Target, a bacterial nucleotidyltransferase domain-containing protein: MVDATVMSAIRAYLDQVREAGIHVSRAVLFGSHARGQGGPDSDIDLVVIAPEFDPRPDRELVRRLWRVRATSDSRIEPIAAGVRQWEREDGSALLELARREGVEVG

Starting nanobody, numbered sequentially along its chain: QVQLVESGGGLVQAGGSLRLSCAASGSTSSIYVNGWYRQAPGKERELVAAIRVGTLKQYYADSVKGRFTISRDNAKNTVYLQMNSLKPEDTAVYYCAAEVDYGRYYYWGQGTQVTVSS

Predicted starting complex, target first:
């Protein structure tokens, strides 16, 4: 059960990421907000899945995710993942947690 | 390049505790996530715990929540796994991992054996 204001912040962030030229195909919320246990100061742990991050996220594109965060919601902790990277289960710790415990949100 | 060296493994009775250490050297300033994984014989390697370097936020697999604690000493570039209330099913080789450049590169240690006797 994800708080409605958190969902609104995520949607606004993803819209801005798309406006920045990243073709977000999916997004996965994990962590305390995905479990309905997040407080107002809790991080919003968010995997952003886009083809531009395949085969591995490029540093410049990852920086773009953080720049968009700076003008959106500072609680958002973005994690870049390629579409194929997400599907192939490459050995990233945070992606593995997101696959197990996350809620798709966009 | 990042080199990772694990230590602290060994044999312990069920209910006991061990503390694993993983020292990082080399180009460590771009590490953004450290993780501990384990692999038991005949099983796939699985994530145990992870920590974000900048925020020190911790993440755990359900099987170890409440028993294991991951921490990091940023000054020493060392990550720790405190393992309490150990069970025989925790027996595995434990590997330290470092994720660099937001997941662009992954580095692994050689592993340290943890054996929990019943």
């Amino acid at each position: 059960m994800v708080d409605a204001t958190v969902m609104s912040a995520i949607r606004a962030y993803l819209d801005q990421v798309r406006e920045a030229g990243i073709h977000v195909s999916r997004a996965v919320l994990f962590g305390s907000h995905a479990r309905g246990q997040g407080g107002p100061d809790s991080d919003i742990d968010l995997v952003v899945i886009a083809p531009e991050f395949d085969p591995r996220p490029d540093r410049e594109l990852v920086r773009r995710l953080w720049r968009v965060r700076a003008t959106s919601d500072s609680r958002i902790e973005p994690i870049a993942a390629g579409v194929r990277q997400w599907e192939r289960e490459d050995g990233s710790a945070l992606l593995e947690l997101a696959r197990r415990e996350g809620v798709e949100v966009g | 390049q990042v080199q990772l060296v694990e230590s602290g493994g060994g044999l312990v009775q069920a209910g006991g505790s061990l503390r694993l250490s993983c020292a990082a050297s080399g180009s460590t300033s771009s590490i953004y996530v450290n993780g501990w994984y384990r692999q038991a014989p005949g099983k796939e390697r699985e994530l145990v715990a992870a920590i974000r370097v900048g925020t020190l936020k911790q993440y755990y697999a359900d099987s170890v929540k409440g028993r294991f604690t991951i921490s990091r000493d940023n000054a020493k570039n060392t990550v720790y796994l405190q393992m309490n209330s150990l069970k025989p099913e925790d027996t595995a080789v434990y590997y330290c991992a470092a994720e660099v450049d937001y997941g662009r590169y992954y580095y692994w240690g050689q592993g340290t054996q943890v054996t929990v006797s019943s």

All structures and binding effects here are predicted from modelled interfaces, not measured.

## Trial 1: positions 99 and 105

Here E99D and Y105D, both in CDR3, are examined. Predicted binding is essentially unaffected. The shorter D99 keeps the glutamate's hydrogen bonds to target S92 and the A93 backbone, while neither residue at 105 touches the target consistently. Elsewhere CDR3 gains contacts, but binder K65 loses its salt bridge to target E101. The starting design remains the current lead.

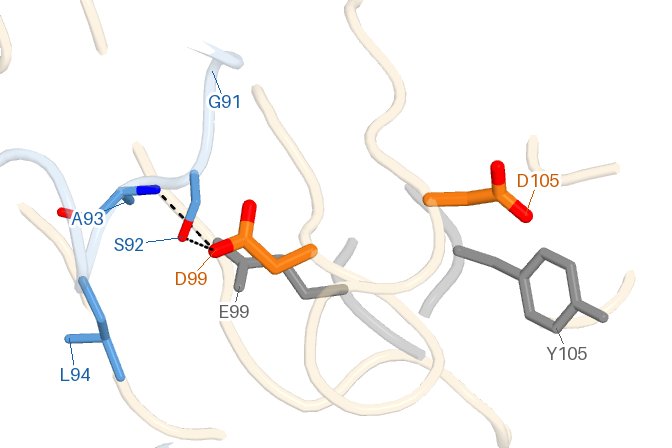
E99D and Y105D near target G91 to L94, with old side chains gray, new ones orange and target residues blue. Each close-up shows one of several predicted models, with close polar atoms joined by dashes; the description keeps to bonds found in a majority of the models.

## Trial 2: positions 52, 101 and 103

R52Y in CDR2, with D101N and G103D in CDR3, is predicted to be strongly affinity-reducing. No reliable pose emerges. In the current lead, R52 pairs with the target's acidic strand residues D45 and E77, D101 pairs with target R59, and G103 grazes target R56. Neither tyrosine nor asparagine can form those salt bridges, which may explain the loss.

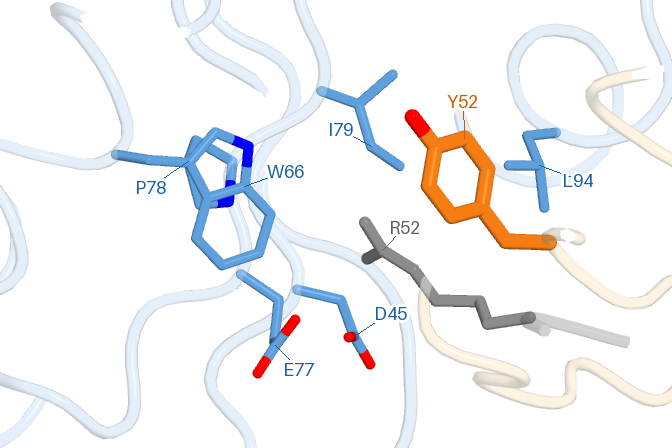
R52Y near target D45, E77 and L94.

## Trial 3: positions 50 and 99

Incorporating A50V in CDR2 and E99R is expected to reduce affinity sharply. The model cannot place the variant with confidence. A50 lies just against target A93 and L94, where valine may lack room. Arginine brings extra length and opposite charge to the position that bonds to target S92 and A93. Either could be responsible.

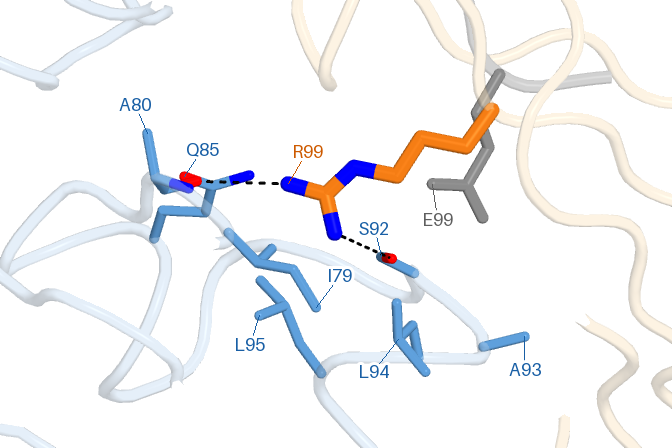
E99R near target S92, A93 and L94.

## Trial 4: positions 57, 58 and 106

If K57R and Q58T in CDR2 and Y106Q in CDR3 were made, predicted binding would barely move. R57 preserves lysine's salt bridges to target D43 and D45, and position 58 makes no lasting contact either way. Q106 trades packing on the target's G91–S92 loop for a hydrogen bond to the G91 backbone. Binder K65 and D101 lose their salt bridges, and the current lead stands.

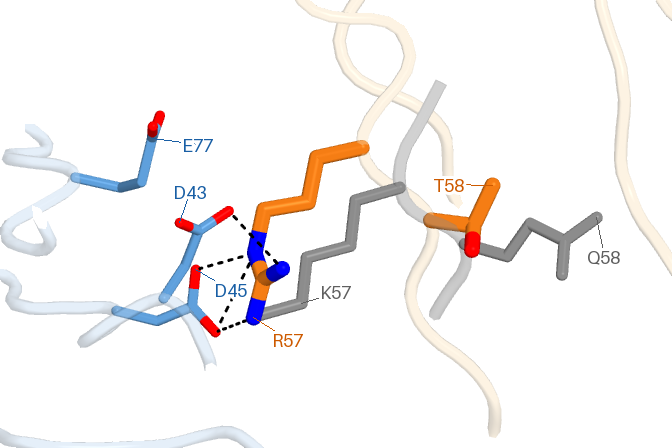
K57R and Q58T near target D43, D45 and E77.

## Trial 5: positions 50 and 99

The predicted effect of A50M with E99H is a large drop in target engagement. The binding geometry becomes uncertain. As in trial 3, the small alanine grows and the acid at 99 disappears. This suggests that the surface around target A93 tolerates little added bulk, needs the carboxylate, or both.

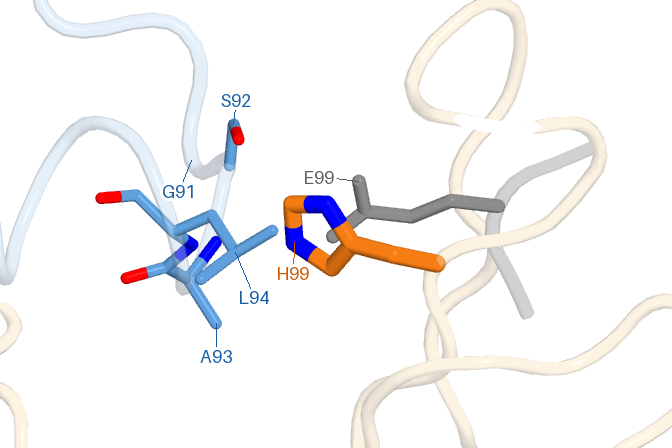
E99H near target G91, S92 and A93.

## Trial 6: positions 59, 99 and 102

Here Y59F in CDR2 is examined with E99K and Y102G. Modelled binding is greatly diminished. No dependable pose is found. Y59 packs against target F30, L94 and L97 and hydrogen-bonds to D45, a bond phenylalanine cannot make. Lysine reverses the charge at 99, and glycine removes the CDR3 ring resting on target V62. The three effects cannot be separated.

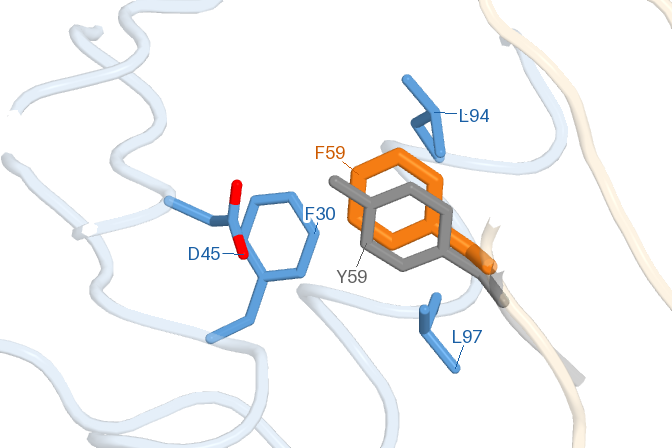
Y59F among target F30, D45, L94 and L97.

## Trial 7: positions 52, 102 and 106

R52I, Y102H and Y106W together are predicted to be affinity-reducing. I52 still packs on target L94 but gives up the salt bridges to D45 and E77, a plausible cause. H102 moves from target V62 to P57 and Q85, and W106 shifts from target G91 toward A93. In the framework, binder D62 gains a salt bridge to target R35, while Y37 loses its bond to target G91.

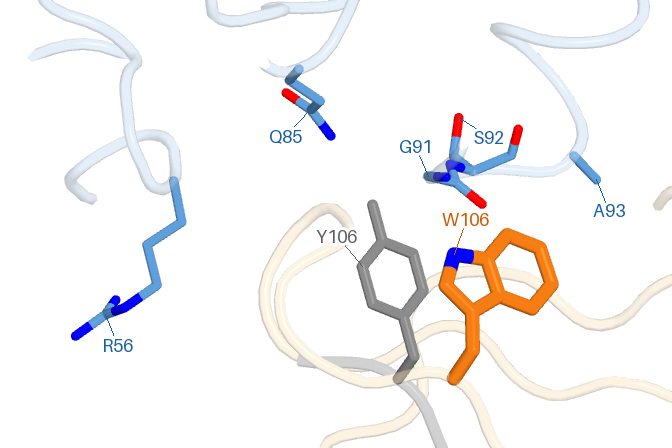
Y106W near target G91, S92 and A93.

## Trial 8: positions 59, 102 and 106

Incorporating Y59I, Y102N and Y106F is expected to cut affinity severely. The variant has no trustworthy pose. Isoleucine offers neither the ring nor the hydroxyl that Y59 presents to target F30 and D45, and asparagine offers target V62 less surface. Since position 106 tolerates glutamine, the conservative Y106F seems the least likely cause.

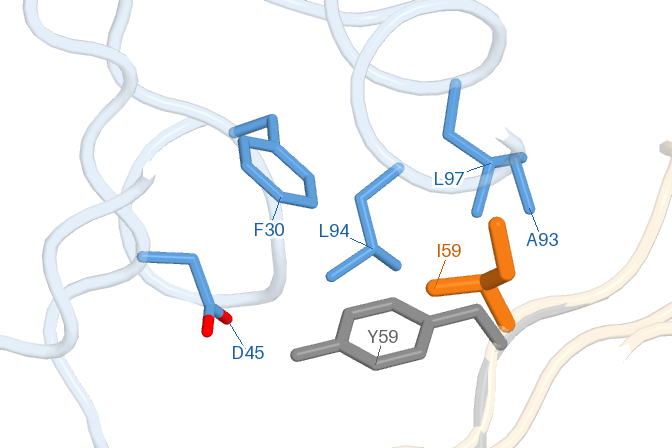
Y59I near target F30, D45 and L97, with the variant laid onto the earlier design's pose.

## Trial 9: positions 50, 52 and 59

If A50Y, R52S and Y59F were made, binding would probably be badly compromised. The model settles on no clear arrangement. CDR2 loses both the arginine's charge and the Y59 hydroxyl, which serve target D45, and gains a large ring that may crowd target A93 and L94.

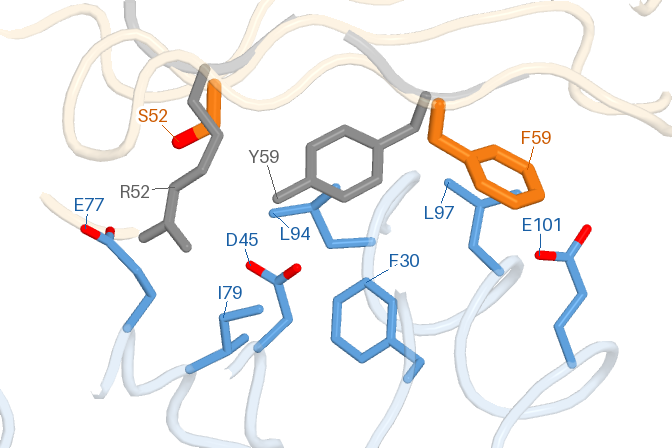
Y59F and R52S near target D45, E77 and L94, superimposed on the earlier design's pose.

## Trial 10: positions 57 and 106

With K57N and Y106Q, predicted target engagement is comparable to the current lead's, and neither replacement is kept. N57 substitutes a hydrogen bond to target D43 for lysine's salt bridges, and Q106 again bonds to the target G91 backbone. A positive charge at 57 therefore appears dispensable, at least when a polar contact remains.

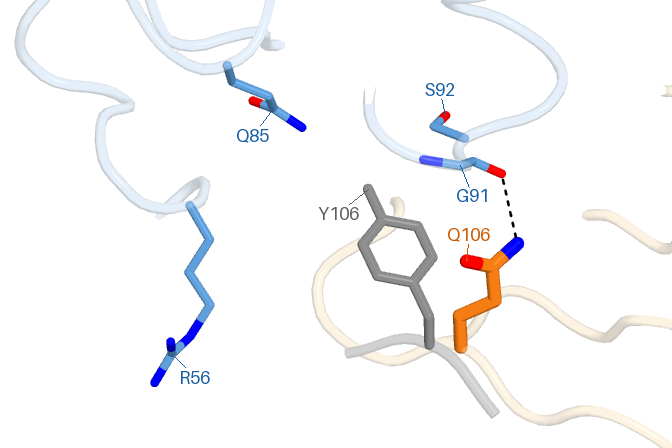
Y106Q near target G91 and S92.

## Trial 11: positions 57, 99 and 106

Here K57R, E99D and Y106R are examined. Predicted binding is enhanced, and all three enter the current lead. R57 retains the salt bridges to target D43 and D45, and D99 bonds to the target A93 backbone, though no longer to S92. R106 keeps tyrosine's packing on target G91 and S92, bonds to the G91 backbone and adds a salt bridge to E96 on the adjoining helix. Binder Y37 also switches its hydrogen bond from target G91 to E96.

K57R and E99D each appeared in a neutral trial, so R106 is the likeliest contributor, although it is not tested alone.

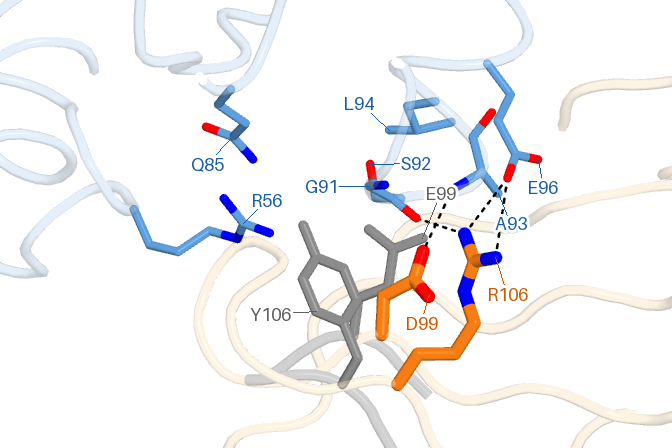
Y106R and E99D near target G91, S92, A93 and E96.

## Trial 12: positions 57 and 101

R57Y with D101E is predicted to be strongly affinity-reducing. No credible pose remains. Tyrosine forfeits the salt bridges to target D43 and D45, but so did the tolerated asparagine, so the ring's bulk may matter more than charge. D101 has no stable contact in the current lead, yet its lengthening cannot be ruled out.

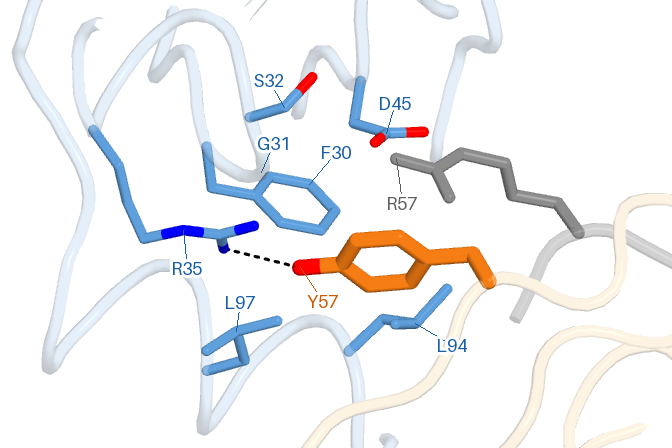
R57Y near target F30, R35 and D45.

## Trial 13: positions 52 and 59

Incorporating R52G and Y59Q is expected to lower affinity steeply. The complex cannot be modelled confidently. In the current lead, R52 pairs with target E77, bonds to the P78 backbone and packs on L94. Glycine removes that side chain, and glutamine probably cannot cover target F30, L94 and L97 as the Y59 ring does.

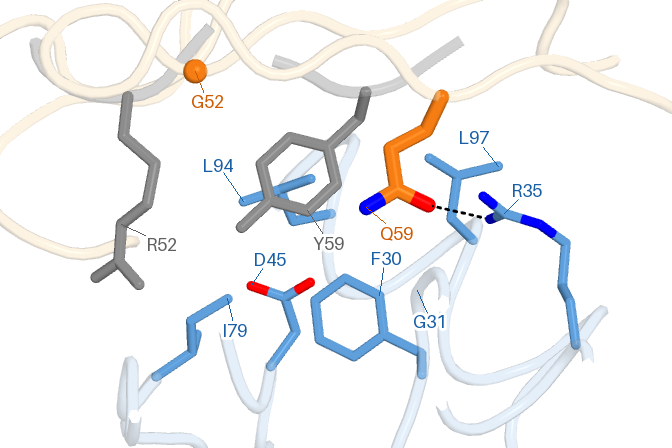
Y59Q and R52G near target F30, D45 and L94.

## Trial 14: positions 52, 59 and 106

If R52P, Y59K and R106W were made, predicted binding would be heavily compromised. The pose is again unresolved. Proline and tryptophan cannot form the arginines' salt bridges to target E77 and E96, and lysine puts a charge where Y59 meets a largely hydrophobic patch. Proline may also distort CDR2.

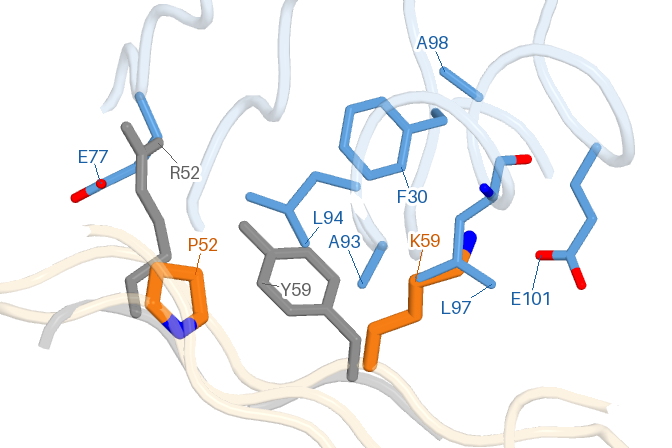
Y59K and R52P near target F30, E77 and L94, overlaid on the earlier design's pose.

## Trial 15: positions 30, 33 and 102

With S30E and V33L in CDR1 and Y102H, predicted engagement falls far below the current lead's. No convincing placement is found. S30 only brushes target R59, V33 packs on target L94, and Y102 rests on target P57 and V62. Leucine might crowd L94, and histidine offers less hydrophobic surface, but the contacts do not identify a cause.

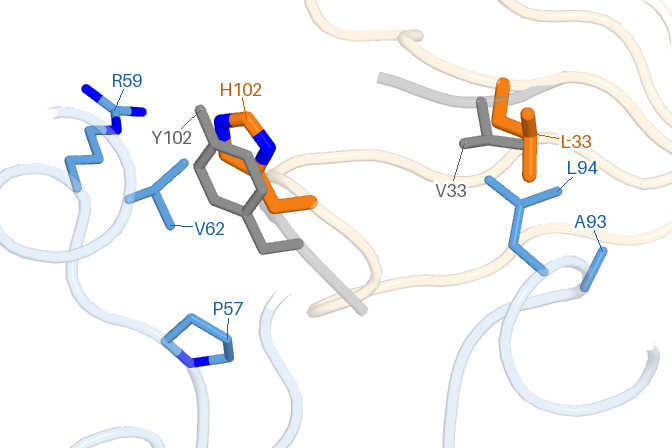
Y102H and V33L near target P57, V62 and L94.

## Trial 16: positions 104 and 105

Here R104V and Y105D in CDR3 are examined. Modelled binding is enhanced, and both are kept. V104 packs on target R56 as arginine did, without the like charge, and its backbone bonds to target R88. D105 forms a salt bridge with R56, where tyrosine had no regular contact. D105 made no such bridge in trial 1, so removing the neighbouring arginine may help it, though the two backgrounds also differ elsewhere.

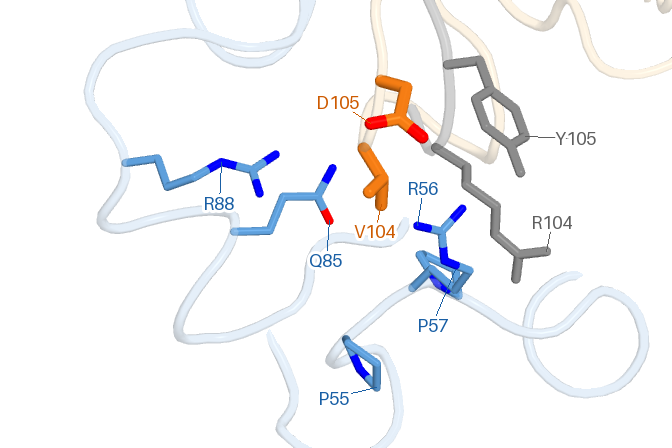
R104V and Y105D near target R56 and R88.

## What the target wants

The best design carries K57R, E99D, R104V, Y105D and Y106R. Its predicted binding is far better than the starting design's, with moderate confidence in the interface.

Final sequence: QVQLVESGGGLVQAGGSLRLSCAASGSTSSIYVNGWYRQAPGKERELVAAIRVGTLRQYYADSVKGRFTISRDNAKNTVYLQMNSLKPEDTAVYYCAADVDYGVDRYWGQGTQVTVSS

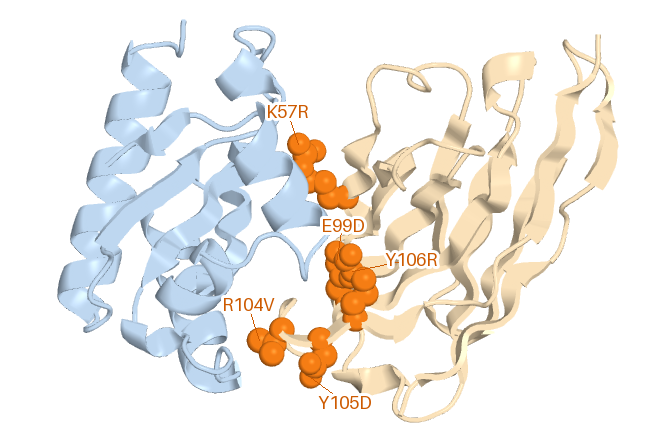
The final complex, target pale blue and binder pale orange, with side chains that differ from the start as orange spheres.

The predictions favor a CDR2 that meets the target's acidic D43, D45 and E77 with arginine at 52 and a basic or small polar residue at 57. Tyrosine at 59 suits the mixed surface, with its ring on target F30, L94 and L97 and its hydroxyl toward D45. Binder V33 and L47 complete the hydrophobic cover.

In CDR3, they favor an acid at 99 beside the target A93 backbone, tyrosine at 102 against target P57 and V62, and arginine at 106 reaching target E96. Target R56 is best met by acids at 101 and 105, with uncharged valine at 104.

The changes to avoid are replacing R52 or Y59, enlarging A50, putting a basic residue or histidine at 99, and placing tyrosine at 57. Every variant with one of these is predicted to bind less well, but each carries other replacements too, so the individual costs remain inferences.